Mutating a nanobody against UPF0102 protein MYXO_02894

The target is UPF0102 protein MYXO_02894, from Myxococcia.

Target sequence: MTIEPQDRRRALGAAGEACAASHLESQGYRVLARNVRAGGVEIDLIVERAGLVVFVEVKTRSGRGFGLAHEAVDARKRARLVRGAAAWLASQSRPARRVRFDVISCERAAGGGFHLQHLEAAFDAGG

Starting nanobody: EVQLQESGGGLVQAGGSLRLSCAASGSISSIIAMGWYRQAPGKQREVVAVIANRGFTLYVDSVKGRFTISRDNAKNTVYLQMNSLKPEDTAVYYCNVLLRSEGDTEEWGKGTLVTVSS

Predicted complex (target, then binder):
């Protein structure tokens, strides 16, 4: 069976997102939504714990991802994520008291799993 | 269609305060969030503060505790109270609204310059 290159990339991204979701659940978060579009922005994961809503960007790479993940969270990306979060929260019936923006990097390990790095409060936003 | 009118920028000494205002007019029932962004020379435009429907507010860490965003719904006006100003707050400040429409869209003000001298 031959898998197309774009199918491998899609499968890698989906596996990375599943890995991130499982990590967050092990930390006591509940997943509210996945791969949603709001405010013209696609949001990878939205999770909640004790009134804290966290908007999560998932980066999946087959190599050295951690430095690039930090560089990928520039001012323009932050503004877009804030816009998406505002739009999504405006559609919810209950208010969020606090929000946070996280990045999770999932790097494919030689053994077939993922090395995961979770950067909480990946950029300066609060509420 | 929404139109934005900003005011309140100017020159201020470090440690001082300014209050920015942005009045929205037109199809204002579609507004779901209002906010302030800023752009310093040679830098990307960055979010400063956002206030969404139902009162959720968000601040960038560098202004948290110094700046306060608020909204007067009767006047459809968003404010940014800026206290304890620092030279690094020098930028053009832009009002922004997020509109509920197919695909959600933004409208931007023309910007108001804030200069903080040391």
């Amino acid at each position: 069976m031959t898998i197309e290159p774009q199918d491998r990339r899609r499968a890698l991204g989906a596996a990375g997102e599943a890995c991130a979701a499982s990590h967050l659940e092990s930390q006591g978060y509940r997943v509210l939504a996945r791969n949603v579009r709001a405010g013209g922005v696609e949001i990878d994961l939205i999770v909640e714990r004790a009134g804290l809503v966290v908007f999560v960007e998932v980066k999946t790479r087959s190599g050295r991802g951690f430095g690039l993940a930090h560089e990928a969270v520039d001012a323009r990306k932050r503004a877009r994520l804030v816009r998406g979060a505002a739009a999504w929260l405006a559609s919810q019936s209950r208010p969020a008291r606090r929000v946070r923006f996280d990045v999770i990097s999932c790097e494919r390990a030689a053994g077939g799993g993922f090395h995961l790095q979770h950067l909480e409060a990946a950029f300066d936003a609060g509420g | 269609e929404v139109q934005l009118q900003e005011s309140g920028g100017g020159l201020v000494q470090a440690g001082g305060s300014l209050r920015l205002s942005c009045a929205a007019s037109g199809s204002i029932s579609s507004i779901i969030a209002m906010g302030w962004y800023r752009q310093a020379p040679g830098k990307q435009r960055e979010v400063v503060a956002v206030i969404a429907n139902r009162g959720f507010t968000l601040y960038v860490d560098s202004v948290k505790g110094r700046f306060t965003i608020s909204r007067d719904n009767a006047k459809n006006t968003v404010y940014l109270q800026m206290n304890s100003l620092k030279p690094e707050d020098t930028a053009v400040y832009y009002c922004n609204v997020l509109l509920r429409s197919e695909g959600d869209t933004e409208e931007w003000g023309k910007g108001t310059l804030v200069t903080v001298s040391s």

All structures and outcomes described here are computed predictions, and none has been measured in an experiment.

1. Q: The binder's L58, in CDR2, rests against target V82, F101 and A125. What does L58P do? A: It is predicted to be beneficial, and the mutant becomes the parent sequence. Proline keeps only the contact with target A125, so the contacts do not explain the gain.

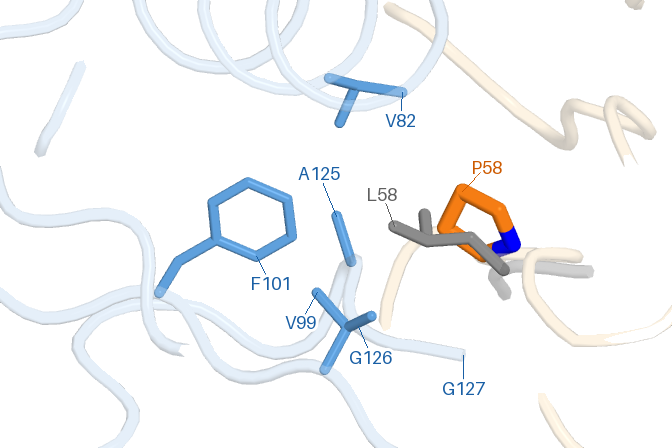
L58P near target V82, F101 and A125, with the old side chain gray, the new one orange and target residues blue. Dashes in these pictures mark polar contacts in a single prediction; the text goes by what most predictions agree on, which may be fewer bonds.

2. Q: In the binder, A33 (CDR1) grazes target A86, F56 (CDR2) lies against target A85, A86, L89, V99 and F101, and T57 grazes target G127. How does A33V+F56N+T57R fare? A: It is predicted to be strongly deleterious and is dropped. No reliable pose emerges, so no particular contact or mutation can be blamed.

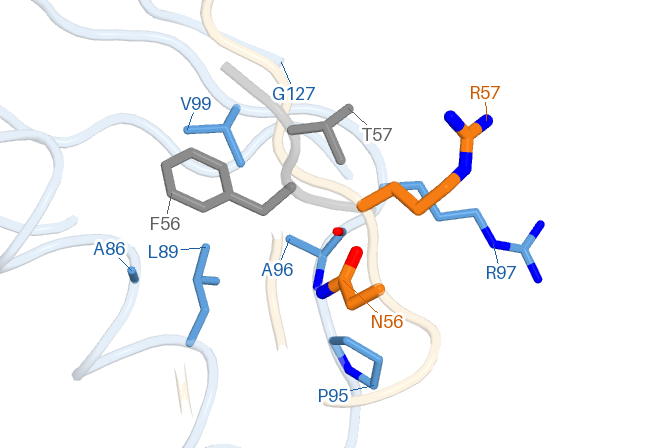
F56N and T57R, laid onto the parent's pose, near target L89, V99 and G127.

3. Q: Binder A33 only brushes target A86, and P58 touches target A125. What comes of A33V+P58I? A: The mutant is predicted to bind more tightly and becomes the parent sequence. V33 packs against target A86, while I58 reaches target V82, A86, V99, F101 and G126. Binder E46 also gains a salt bridge to target R78. Better filling of this nonpolar patch probably helps, though the two mutations' shares cannot be separated.

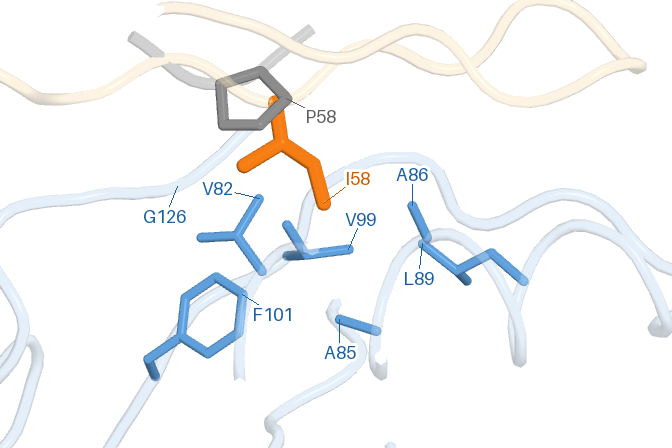
P58I among target V82, A86, V99, F101 and G126.

4. Q: Binder E102, in CDR3, has no lasting contact with the target. What does the charge reversal E102R do? A: It is predicted to be neutral, and the parent sequence stays. Arginine finds no steady partner either, which probably explains why the charge matters little.

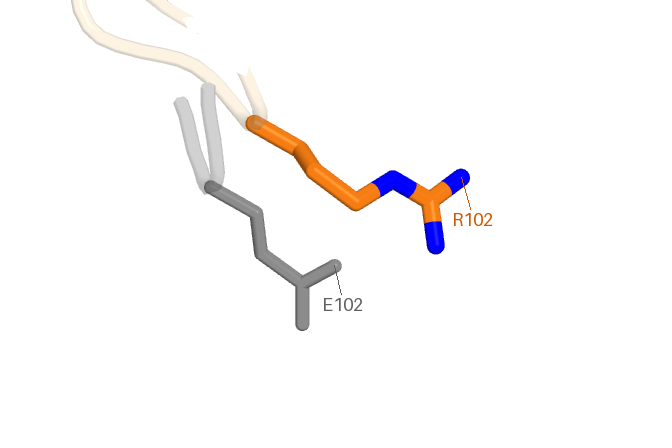
E102R, with no target residue close enough to draw.

5. Q: Binder T57, in CDR2, just reaches target G127. What about T57Y? A: Predicted binding is much weaker, so threonine stays. Tyrosine still only grazes G127, while binder F56 loses target R98 and G127, and the salt bridge from binder E46 disappears. The bulky ring may disturb how the neighbouring residues sit.

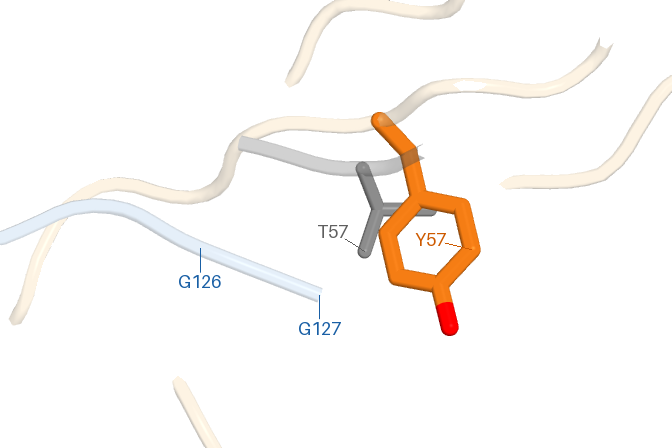
T57Y beside target G126 and G127.

6. Q: Binder I32, in CDR1, leans on target A87, and I58 fills the patch around target V82. How does I32V+I58L compare? A: The pair is predicted to be strongly deleterious and is discarded. The shorter V32 loses steady contact, and L58 keeps target V82, V99 and F101 but gives up A86 and G126. Either loss of packing could be responsible.

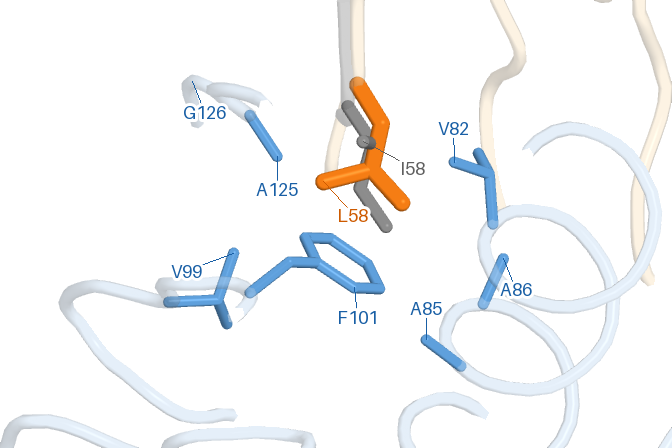
I58L among target V82, A86, V99 and F101.

7. Q: In binder CDR2, V50 touches target V82, R54 hydrogen-bonds to the backbone of target Q92, and F56 meets target L89, A96, R98, V99 and G127. What follows from V50L+R54S+F56D? A: The mutant is predicted to bind far more weakly and is not kept. L50 adds target A86 and D56 bonds to the backbone of target A96, but S54 makes only glancing contacts. Binder Y59 also loses its backbone hydrogen bond with target G126. The lost bonds, or a charge beside nonpolar residues, may outweigh the gains.

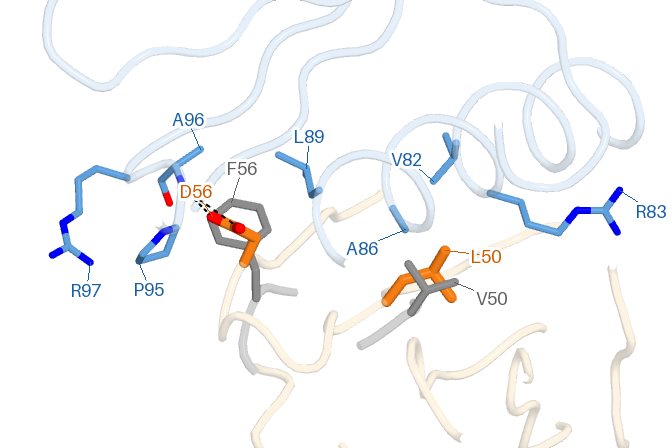
F56D and V50L near target V82, A86, L89, P95 and A96.

8. Q: Binder F56 spans target L89, V99 and their neighbours. What does the larger ring of F56W do? A: It is predicted to be strongly deleterious, and the parent sequence stands. Tryptophan bonds to the backbone of target A96 and reaches R97, but leaves L89 and V99. Binder I58 and Y59 both lose target G126, suggesting that the ring displaces the adjoining strand.

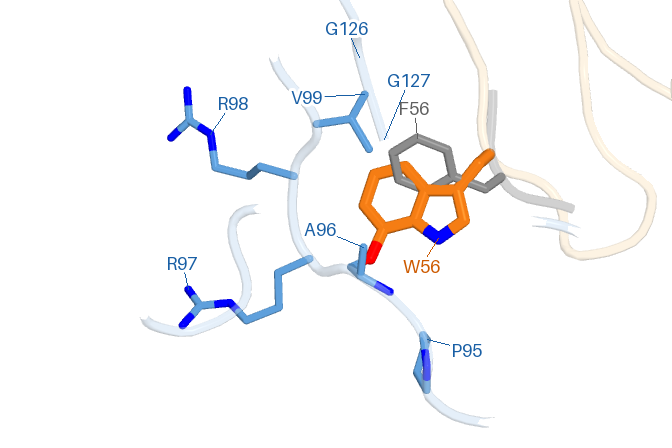
F56W beside target A96, R97, R98 and G127.

9. Q: In binder CDR2, N53 grazes target A90, F56 covers the area around target L89 and A96, and T57 brushes target G127. What is the result of N53I+F56N+T57R? A: It is predicted to be beneficial, and all three mutations enter the parent sequence. I53 packs against target A90, as binder R54 now does. N56 meets target L89, P95 and A96 and bonds to the A96 backbone, while R57 only skims target G126 and G127. Mutant 2 also carries F56N+T57R, so their effect seems to depend on the surrounding residues, perhaps I53 or I58.

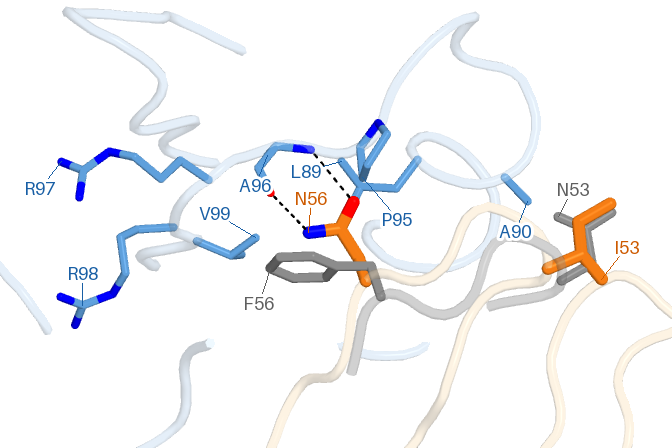
F56N and N53I near target L89, A90, P95 and A96.

10. Q: Binder N56 now touches target L89, P95 and A96, with a hydrogen bond to the last. How does N56W fare? A: Much weaker binding is predicted, and asparagine stays. Tryptophan touches the same residues without the bond, while binder I53 loses target A90 and binder I58 loses target V99. As in mutant 8, it appears too bulky for its neighbours to stay seated.

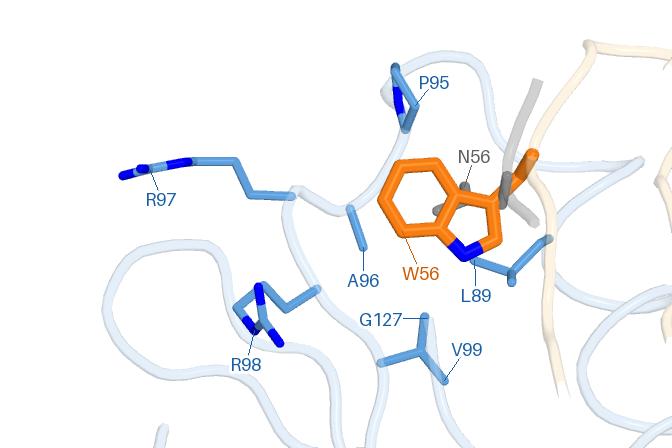
N56W beside target L89, P95 and A96.

11. Q: Binder R100, in CDR3, hydrogen-bonds to the backbone of target A87. What does R100T do? A: It is predicted to be strongly deleterious and is dropped. Threonine makes no steady contact, and binder L98 comes away from target R83 and A87. Arginine's long reach probably holds this loop against the helix.

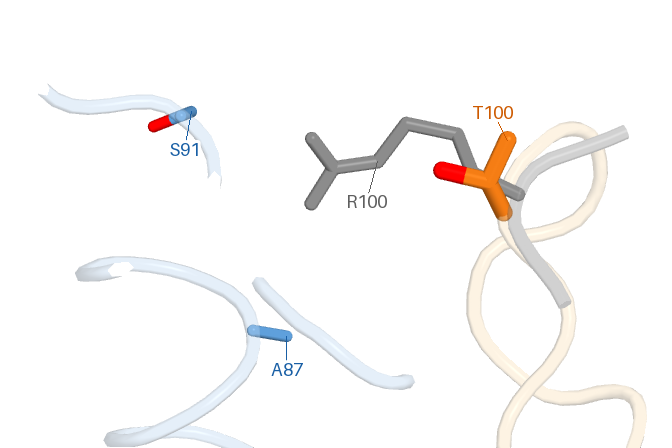
R100T near target A87 and S91.

12. Q: In binder CDR2, A52 touches target A90, I58 fills the nonpolar patch, and Y59 pairs backbone to backbone with target G126. What about A52E+I58L+Y59H? A: The mutant is predicted to bind far more weakly and is set aside. E52 lies against target A86, L89 and A90, L58 trades target F101 and G126 for A125, and H59 loses the backbone bond. A carboxylate in nonpolar surroundings is a plausible cost, but any of the three may contribute.

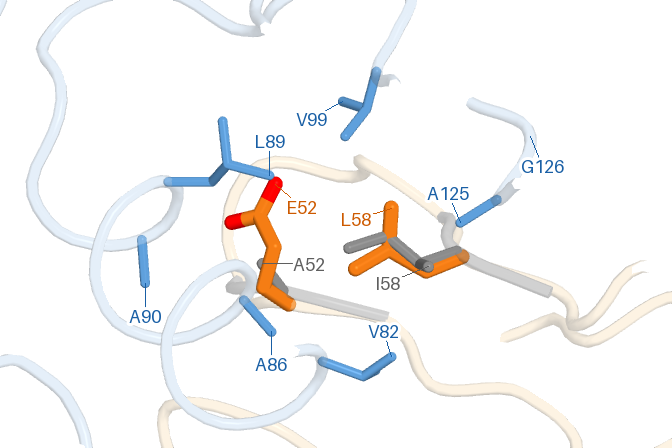
I58L and A52E among target V82, A86, L89, A90 and V99.

13. Q: Binder R54 bonds to the backbone of target A90 and Q92, I58 sits by target V82, and D104 (CDR3) bonds to the backbone of target G39. What happens with R54F+I58T+D104N? A: It is predicted to be strongly deleterious, leaving the parent sequence unchanged. The pose shifts: F54 lies on target A86 and L89, T58 bonds to target R78, and N104 bonds to target G39 and G40. Removing two CDR2 anchors may let the binder slide.

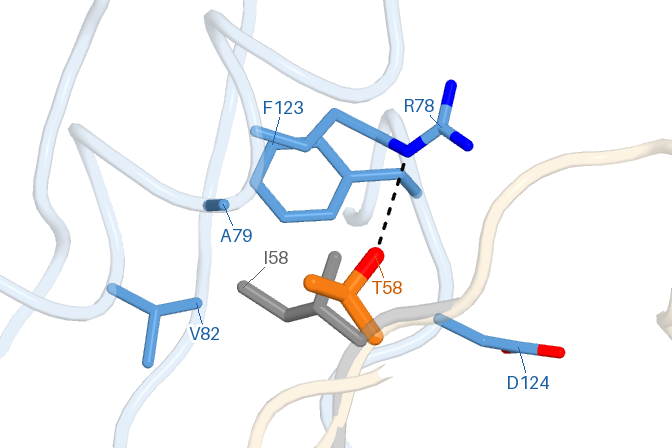
I58T, with the old binder laid onto the new pose, near target R78, A79 and V82.

14. Q: Binder N56 and D104 hydrogen-bond to the target backbone at A96 and G39, respectively. How does N56V+D104A compare? A: Predicted binding is far weaker, and neither mutation is kept. V56 touches only target L89, and A104 stays against target G39. Neither side chain can hydrogen-bond, which is a likely cause, although their effects are not separated.

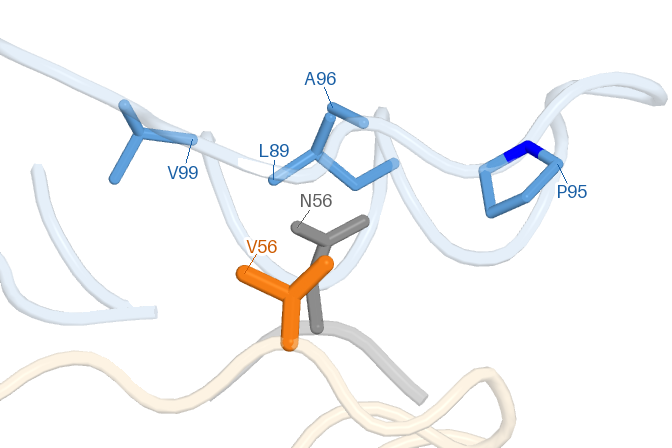
N56V near target L89, P95, A96 and V99.

15. Q: Binder A52 and R54 both rest on target A90, and R54 bonds to the backbone there and at Q92. What does A52E+R54I do? A: It is predicted to be strongly deleterious and is discarded. There is no dependable pose to interpret, though isoleucine cannot make arginine's bonds and glutamate may suit this nonpolar spot poorly.

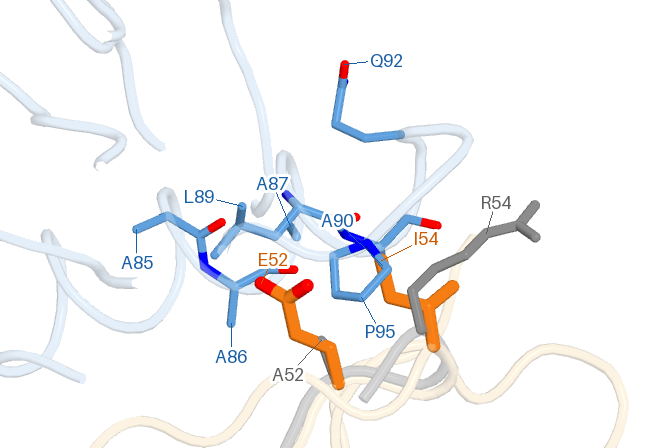
R54I and A52E, laid onto the parent's pose, near target L89, A90 and Q92.

16. Q: Binder I32 contacts target A87, and I58 contacts the patch that includes target F101. What comes of I32M+I58L? A: The mutant is predicted to bind much more weakly, so both isoleucines stay. M32 only skims target A87 and A90, and L58 loses F101. As in mutant 6, shape seems to matter beyond hydrophobicity, at one position or both.

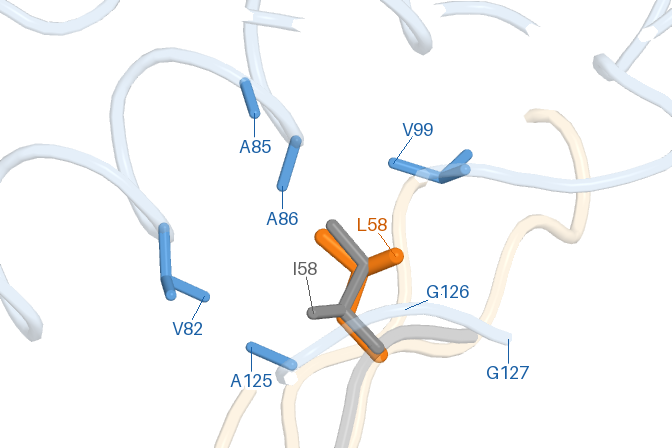
I58L among target V82, A86, V99 and G126.

17. Q: Binder I58 meets target V82, A86, V99, F101 and G126. What does I58V do alone? A: It is predicted to be strongly deleterious and is not kept. Valine holds target V82 and F101 and adds A125, but loses A86, V99 and G126. The salt bridge from binder E46 goes too. Isoleucine's extra carbon apparently completes the fit in this parent sequence.

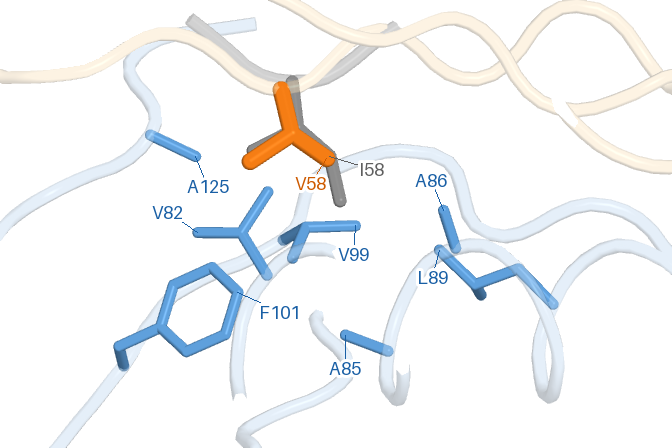
I58V among target V82, A86, V99, F101 and A125.

The best design is mutant 9, which carries A33V+N53I+F56N+T57R+L58I relative to the start and is predicted to bind far more tightly than the starting nanobody.

Final sequence: EVQLQESGGGLVQAGGSLRLSCAASGSISSIIVMGWYRQAPGKQREVVAVIAIRGNRIYVDSVKGRFTISRDNAKNTVYLQMNSLKPEDTAVYYCNVLLRSEGDTEEWGKGTLVTVSS

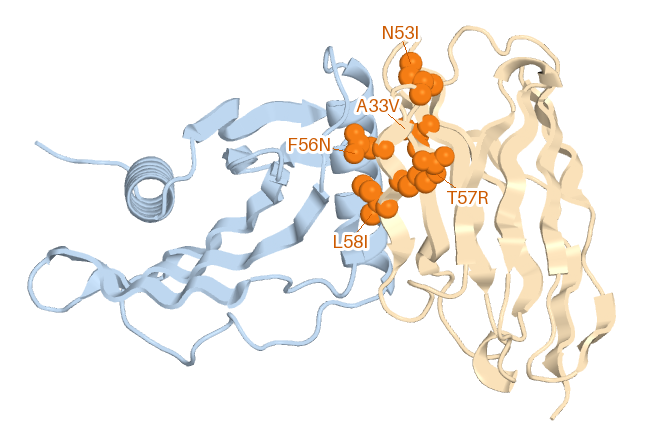
The final complex, with the target pale blue, the binder pale orange and side chains that differ from the start as orange spheres.

The predictions favor a binder that fits nonpolar side chains closely against the target helix from V82 to A90 and the adjacent V99 and F101. Isoleucine at binder position 58 is central. Valine alone is much worse there, as is every combination that replaces this isoleucine with leucine or threonine. Binder I32, V33, A52, I53 and L98 extend the packing, though none is tested alone.

Around that core, the predictions favor hydrogen bonds to the target backbone. The clearest case is the long binder R100 reaching target A87. Binder R54, N56, Y59 and D104 add bonds to target A90 and Q92, A96, G126 and G39, respectively. Binder E46 and E106 form salt bridges with target R78 and R83. The first disappears in many deleterious mutants and may be a sign of a well-seated binder.

The predictions disfavor tryptophan at binder position 56, tyrosine at 57 and threonine at 100. Glutamate at 52 and the loss of R54 also look unfavorable, though both are seen only in combinations. Reversing the charge at 102, away from the target, makes little predicted difference.